# Antibody Fv design against a phage SGNH hydrolase domain protein

The target is an SGNH hydrolase domain-containing protein from an uncultured Caudovirales phage.

Target sequence: MLECLIVGDSIAVGTSNVKMECESYAKSGINSSNWNKKYKDVNLKSEVVIISLGSNDYKGIDTEKEIKLLRNKVKASRVYWILPAIKPHVQDIVKKVAEENGDIILPITRLQKDGIHPSWAGYKELAEKAK

Starting Fv, with VH and VL each numbered sequentially: VH: QVQLVESGGNVVQPGRSLRLSCTASGFTSRSYVMHWVRQAPDKGLEWVAIIFQKGDLIFYADSVKGRFTISRDNSKDTLYLQMNSLRAEDTAVYYCAKSPSPEPLTIDMDVWGQGTTVTVSS VL: DIQMTQSPSTLSASVGDRVTITCRASQSVKSYLAWYQQKPGKAPKLLIYKASTLHSGVPSRFSGSGSGTEFTLTISGLQPDDFATYYCQQGYDGGTFGQGTKVEIK

Predicted structure:
Amino acid sequence: MLECLIVGDSIAVGTSNVKMECESYAKSGINSSNWNKKYKDVNLKSEVVIISLGSNDYKGIDTEKEIKLLRNKVKASRVYWILPAIKPHVQDIVKKVAEENGDIILPITRLQKDGIHPSWAGYKELAEKAK
Amino acid sequence: QVQLVESGGNVVQPGRSLRLSCTASGFTSRSYVMHWVRQAPDKGLEWVAIIFQKGDLIFYADSVKGRFTISRDNSKDTLYLQMNSLRAEDTAVYYCAKSPSPEPLTIDMDVWGQGTTVTVSS
Amino acid sequence: DIQMTQSPSTLSASVGDRVTITCRASQSVKSYLAWYQQKPGKAPKLLIYKASTLHSGVPSRFSGSGSGTEFTLTISGLQPDDFATYYCQQGYDGGTFGQGTKVEIK
Repeated sequence: MLECLIVGDSIAVGTSNVKMECESYAKSGINSSNWNKKYKDVNLKSEVVIISLGSNDYKGIDTEKEIKLLRNKVKASRVYWILPAIKPHVQDIVKKVAEENGDIILPITRLQKDGIHPSWAGYKELAEKAK
Repeated sequence: QVQLVESGGNVVQPGRSLRLSCTASGFTSRSYVMHWVRQAPDKGLEWVAIIFQKGDLIFYADSVKGRFTISRDNSKDTLYLQMNSLRAEDTAVYYCAKSPSPEPLTIDMDVWGQGTTVTVSS
Repeated sequence: DIQMTQSPSTLSASVGDRVTITCRASQSVKSYLAWYQQKPGKAPKLLIYKASTLHSGVPSRFSGSGSGTEFTLTISGLQPDDFATYYCQQGYDGGTFGQGTKVEIK
């Protein structure tokens, strides 16, 4: 029934502005732990789910635990993970969780000067690839 | 009839602030990407800022980044430009504009307002 | 910012002429390129988007071509109404305009 969902942080917020057909559960600046707390009761059932989390995780957060908790609630035909552009440890965790679940990694191909957020072109490419 | 009308242009001293408004009528503004574009006297067009339909994705020209804030109130079909720390080079006619399509990936400007004039001089 | 350079800056032509204006981008903008016409004291009007798609109501004597870094606007059979300033704009990253080309009567 639901065509797609976008969940996560500021990158998910930005992506939801260029994929208007998706419903979103996203908040700028949110880490994976606080995302799980804030959206603990939402239904994550959709044909497609797009996830961006981890860029705001500090060392005290067990990123793998938090994103596995989220992923276990997802019921979808296709799951895409937007790979964080920073924090190599977080990148490795996202790749690992994606691989374990047969999910698709979307790298950010074009970044703003902050090295974290997609540029305008970067968002266009994410939207085009996450069908 | 589809229309955009800017307001709030004024004469101000350098370092002051101004807030521009752009009111949409004849279409549902929340369905479209919105822009601010300016044109200094006898000069070309300069893109200033873009705001996407939800109001959360925003980009600025380097010349205004950190000083200007674009926002929208979709319940009022109104676009805003808050201009802080104004400089002489910000003197221009400011236009608001909308995209021709609801699809956010095609960012072109088919409807323009008449413009509002901002003059920054001491 | 992606820089957009138009040539020529000014162009003198007669009614009936074929006019070509060129726009070059400092890096690829794919087909995210629009052309606008502006007359003195008026807001710009959209002519062409996606490099080559004619906007509704625009006469067929206007055409656009190109992709990547080089684009052209062509007016086949210039009319009196076409004496104006023309701008290109990239919409790939940023929204940068070219500096404009003024088409004047010869």

All structures here are computed rather than measured, so read every effect on binding as a prediction.

1. The first candidate carries VH P104W, replacing a CDR-H3 proline that rests against target Val18. It ranks worse than the starting Fv, which remains the working design. The tryptophan still meets Val18 and hydrogen-bonds to its backbone, but VL Tyr92 loses its backbone bonds to target Ala121 and Lys124. The bulky ring may shift how the whole Fv sits.

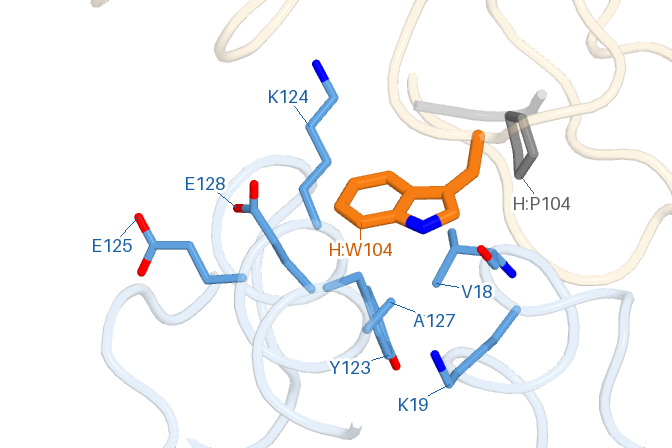
VH P104W near target Val18 and Lys124, with the old side chain in gray, the new one in orange and target residues in blue. Only one of the repeated predictions is pictured each time, with dashes for its possible hydrogen bonds; a bond that most other predictions lack is treated as absent in the text.

2. VL Y92Q, D93V and G95I alter CDR-L3 together. Tyr92 hydrogen-bonds to target Arg110, Ala121, Lys124 and Glu125, Asp93 bonds to target Ser119 and the backbone of Trp120 and Ala121, and Gly95 grazes Trp120. The candidate ranks far worse and is dropped. It cannot be placed reliably on the target, so its contacts are unknown, though disruption of that polar network is a plausible cause.

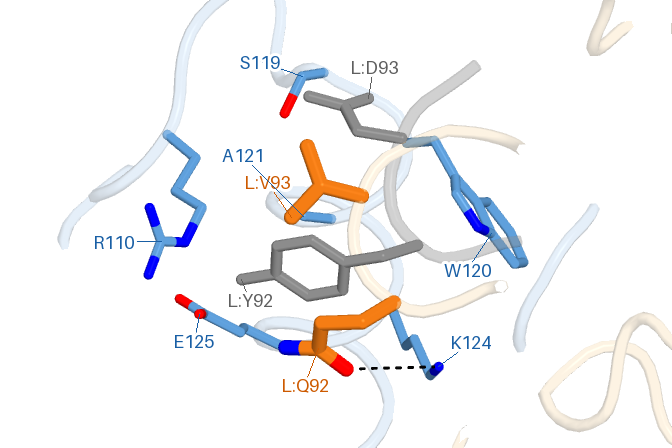
VL Y92Q and D93V with target Arg110, Ser119, Trp120, Ala121 and Glu125.

3. VH F59Y and VL Y92F add a hydroxyl to one ring and remove it from another. Phe59, in CDR-H2, lies against target Ser119, Trp120 and Tyr123, while Tyr92 bonds to target Arg110 and Glu125. The pair ranks worse. Tyr59 gains a bond to the Trp120 backbone but leaves Tyr123, and Phe92 cannot make the hydroxyl's bonds. Either loss could be responsible.

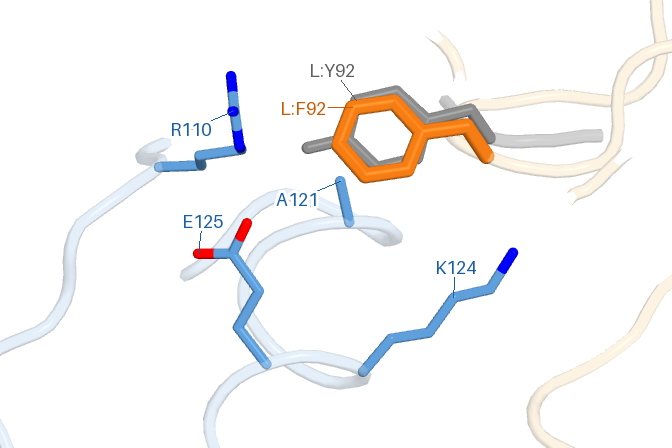
VL Y92F beside target Arg110, Ala121, Lys124 and Glu125.

4. VL D93G removes the carboxylate that bonds to target Ser119 and the backbone of Trp120 and Ala121. On its own, this replacement ranks far worse. Glycine only brushes Trp120, and VL Tyr92 loses its backbone bond to target Lys124. Trp120 and Ala121 begin a helix, where exposed backbone NH groups welcome an acidic partner, so the aspartate probably serves as an anchor.

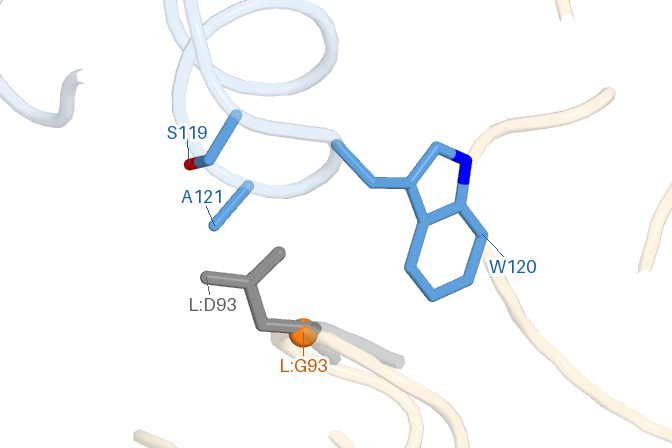
VL D93G with target Ser119, Trp120 and Ala121.

5. Next come VL K30H and G91Q. Lys30, in CDR-L1, forms a salt bridge with target Glu125, and the backbone of Gly91, in CDR-L3, bonds to target Lys124. Together they rank far worse. Gln91 keeps the backbone bond, but His30 loses the bridge, and VH Phe52 and VL Asp93 lose contacts with target Trp120. Both the missing charge and the glutamine's length may contribute.

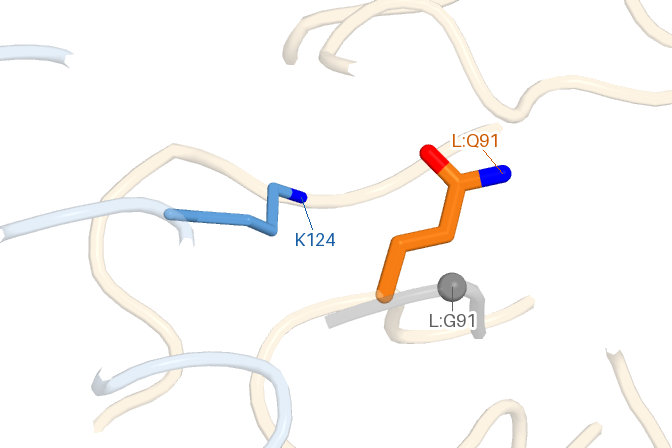
VL G91Q next to target Lys124.

6. VH G55H puts a ring on a CDR-H2 glycine that only skims target Asn17. The result ranks worse. His55 reaches target Val13, but VH Asp56 loses its own contact there, and framework residue VH Asp62 loses a salt bridge to target Lys113. Other contacts appear, so the balance gives no clear explanation; the loop may prefer glycine's flexibility.

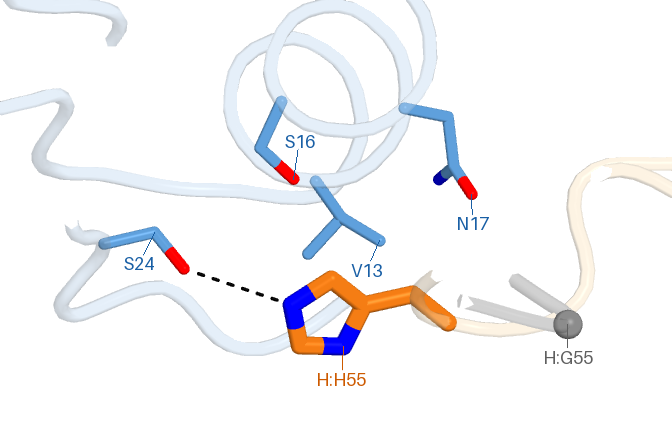
VH G55H among target Val13, Ser16, Asn17 and Ser24.

7. VH G55S and D56L change the same glycine and its neighbor, which leans on target Val13. This candidate ranks far worse. Ser55 has little contact, while Leu56 keeps Val13 and adds a backbone bond to target Asn17. The contacts do not account for the drop, which might reflect loop strain or the lost charge.

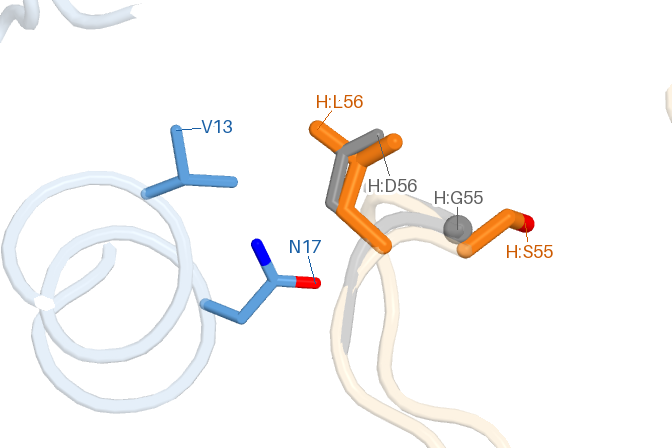
VH G55S and D56L with target Val13 and Asn17.

8. VH I107D makes a CDR-H3 residue touching target Trp120 acidic, and VL D93E lengthens the acid bonded to target Ser119, Trp120 and Ala121. The candidate ranks better and becomes the working design. Asp107 stays against Trp120, hydrogen-bonds to it and forms a salt bridge with target Lys124. Glu93 preserves the aspartate's bonds and also bridges to target Arg110. Better charge pairing is the likely benefit, though neither replacement is tested alone.

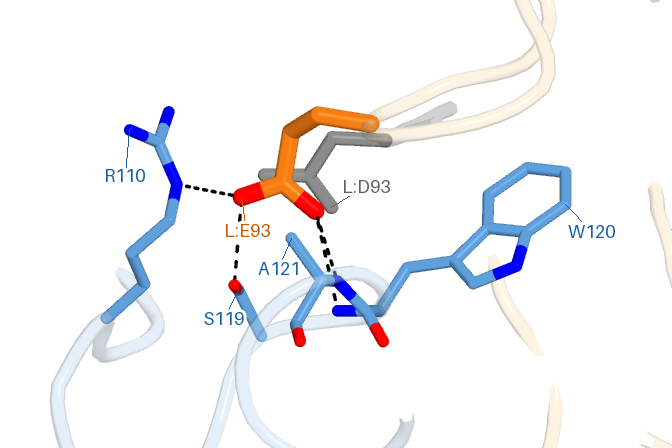
VL D93E with target Arg110, Ser119, Trp120 and Ala121.

9. VH H35I replaces a CDR-H1 histidine in marginal contact with target Trp120. It ranks worse than the new working design, and Ile35 makes no lasting target contact. So small a change in contact explains little, but the histidine may help organize the binder residues around Trp120.

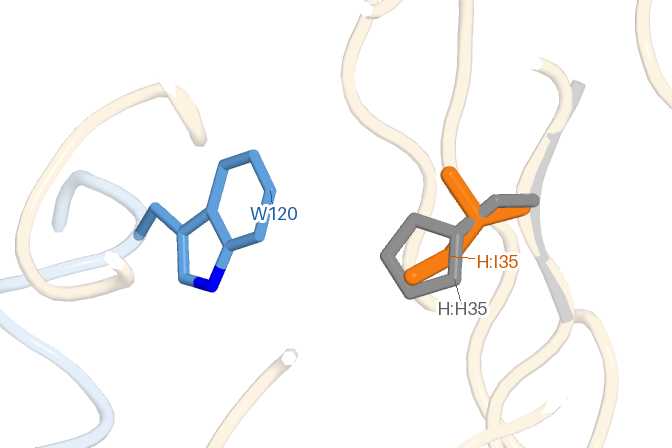
VH H35I near target Trp120.

10. This candidate combines VH F59P, VH D107S and VL G91D. On the target, Phe59 now covers Gln112, Ser119, Trp120 and Tyr123, Asp107 engages Trp120 and Lys124, and the Gly91 backbone bonds to Lys124. The combination ranks far worse. Pro59 and Ser107 touch only Trp120, while Asp91 retains the backbone bond. Losing both an aromatic surface and a salt bridge is probably costly, and proline may also distort the backbone.

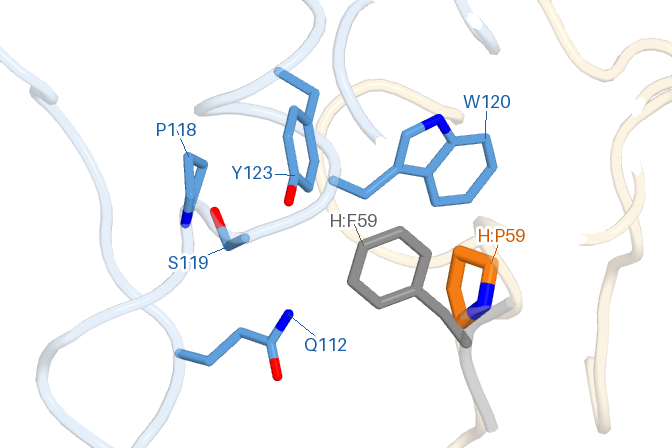
VH F59P with target Gln112, Ser119, Trp120 and Tyr123.

11. VH F52R, L57V and P104D change three nonpolar residues. In CDR-H2, Phe52 meets target Asn17, Val18 and Trp120, and Leu57 meets target Gly14, Asn17 and Tyr123; Pro104 lies on target Val18 and Met20. The trio ranks far worse. Arg52 and Val57 keep those partners, but Asp104 disengages and VH Lys54 lets go of target Ser16. Charges may be poorly tolerated beside nonpolar Val18, although no single replacement can be blamed.

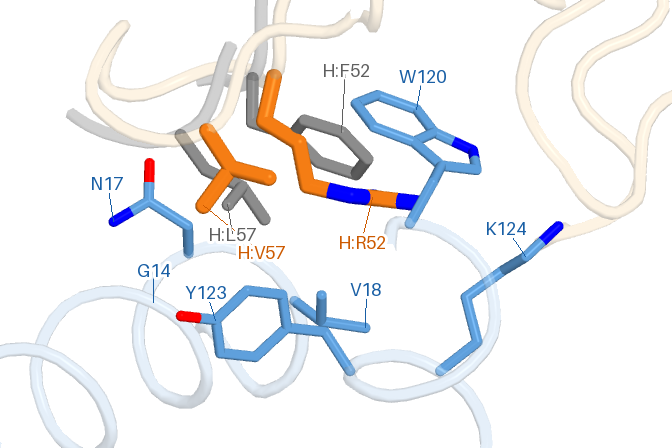
VH F52R and L57V with target Gly14, Asn17, Val18, Trp120 and Tyr123.

12. VL G91N adds a short amide where the backbone bonds to target Lys124. This ranks better, and Asn91 joins the working design. The bond persists, the new side chain meets target Trp120, and VH Leu105 gains contact with target Ala127. Asparagine seems to fill spare room beside the tryptophan. Glutamine and aspartate came with other replacements, so their own effects here remain unknown.

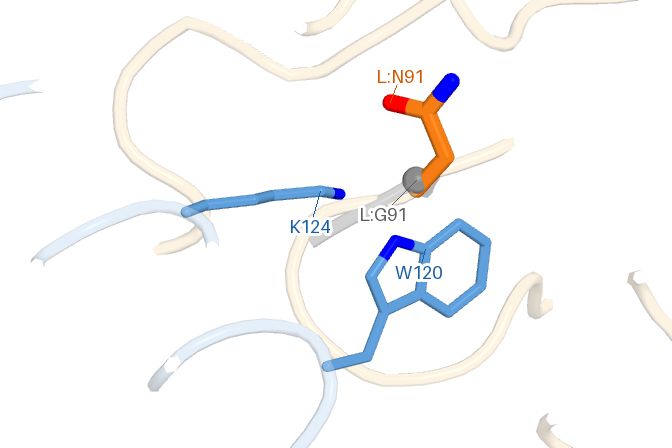
VL G91N beside target Trp120 and Lys124.

13. VH F59S exchanges the ring lying across target Ser119, Trp120 and Tyr123 for a small polar group. The candidate ranks far worse. Serine scarcely reaches Trp120, VL Asn91 loses its contact there, and new VH backbone bonds to target Asn17 do not compensate. This single replacement suggests that the ring's broad surface matters, in keeping with candidate 10.

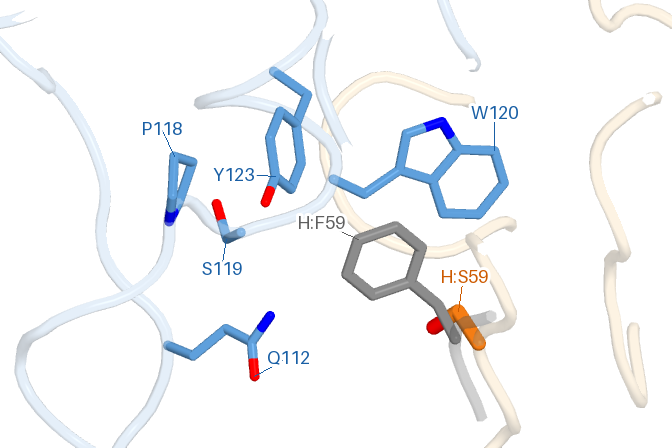
VH F59S with target Gln112, Ser119, Trp120 and Tyr123.

14. VH D107T comes with VL Y92F and E93I. Asp107 pairs with target Lys124, Tyr92 bonds to target Glu125, and Glu93 holds target Arg110 and the start of the Trp120 helix. The set ranks worse. Thr107 offers Lys124 a hydrogen bond in place of the salt bridge, Phe92 touches Glu125 without bonding, and Ile93 makes only glancing contact. Nonpolar contact appears to be a poor substitute for these polar pairings.

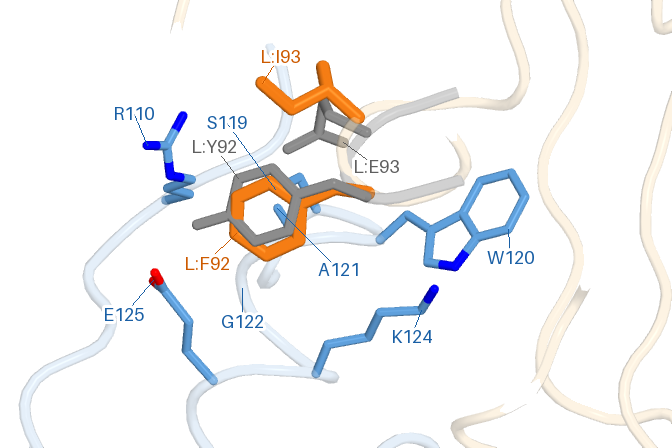
VL Y92F and E93I with target Arg110, Ser119, Ala121, Lys124 and Glu125.

15. VH D107E lengthens the acid that engages target Trp120 and Lys124. It ranks about the same, and the working design keeps aspartate. Glutamate reproduces the packing, hydrogen bond and salt bridge, suggesting that either length can deliver the charge.

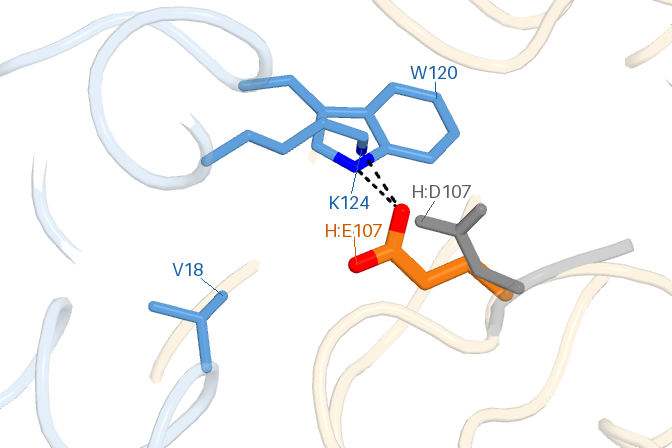
VH D107E with target Val18, Trp120 and Lys124.

16. VH F52Y adds a hydroxyl to the ring against target Asn17, Val18 and Trp120, while VH P100V and E103N change CDR-H3 residues with no persistent target contact. The candidate ranks better, and all three are carried forward. Tyr52 keeps Asn17 and Val18 and hydrogen-bonds to Trp120, which VH Asp107 releases. The backbones of VH Asp56 and Leu57 gain bonds to Asn17. Val100 and Asn103 still make no stable contact but could influence loop shape, so the gain cannot be assigned to tyrosine alone.

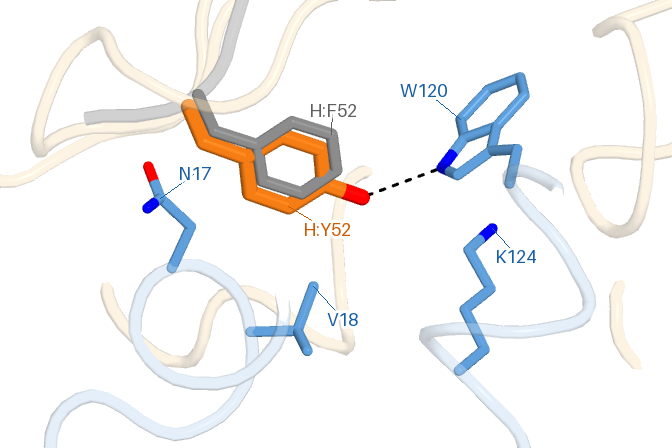
VH F52Y with target Asn17, Val18, Trp120 and Lys124.

The best design overall is candidate 16, which ranks far better than the start. It carries VH F52Y, P100V, E103N and I107D, with VL G91N and D93E, and its interface is predicted with confidence.

Final Fv: VH: QVQLVESGGNVVQPGRSLRLSCTASGFTSRSYVMHWVRQAPDKGLEWVAIIYQKGDLIFYADSVKGRFTISRDNSKDTLYLQMNSLRAEDTAVYYCAKSVSPNPLTDDMDVWGQGTTVTVSS VL: DIQMTQSPSTLSASVGDRVTITCRASQSVKSYLAWYQQKPGKAPKLLIYKASTLHSGVPSRFSGSGSGTEFTLTISGLQPDDFATYYCQQNYEGGTFGQGTKVEIK

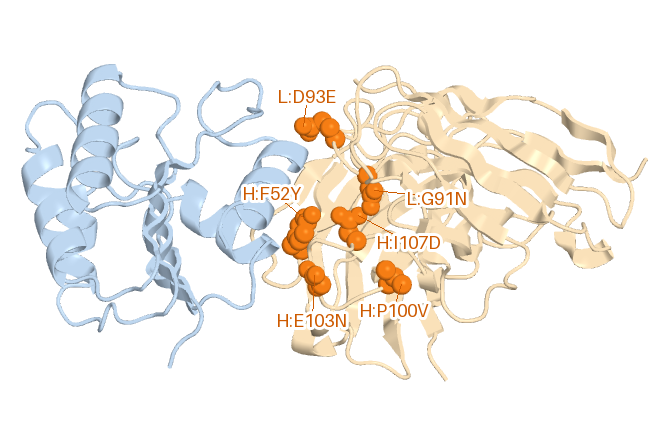
The final complex, with the target in pale blue, the binder in pale orange and side chains that differ from the start as orange spheres.

The predictions favor a binder that surrounds target Trp120 and the neighboring Val13 to Val18 stretch with aromatic and nonpolar side chains. VH Trp47, Ile50 and Phe59 meet the tryptophan, while VH Tyr52, Leu57 and Pro104 gather around Asn17. Phenylalanine is favored at VH 59, an aromatic ring appears to suit VH 52, and asparagine improves on glycine at VL 91, although its Trp120 contact is absent from the final model.

Around that core, they favor matched charges and hydrogen bonds. VL 93 calls for an acid at the start of the Trp120 helix, with glutamate also reaching target Arg110. Either acid at VH 107 pairs with target Lys124, while VL Lys30, Tyr32 and Tyr92 between them engage target Glu125 and Glu128.

The clearest things to avoid, for predicted binding, are stripping the acid from VL 93 and the ring from VH 59. Tryptophan at VH 104, histidine at VH 55 and isoleucine at VH 35 are also disfavored. Combined replacements argue more tentatively against new charges beside target Val18, and against losing the VL Lys30 charge or the VL Tyr92 hydroxyl.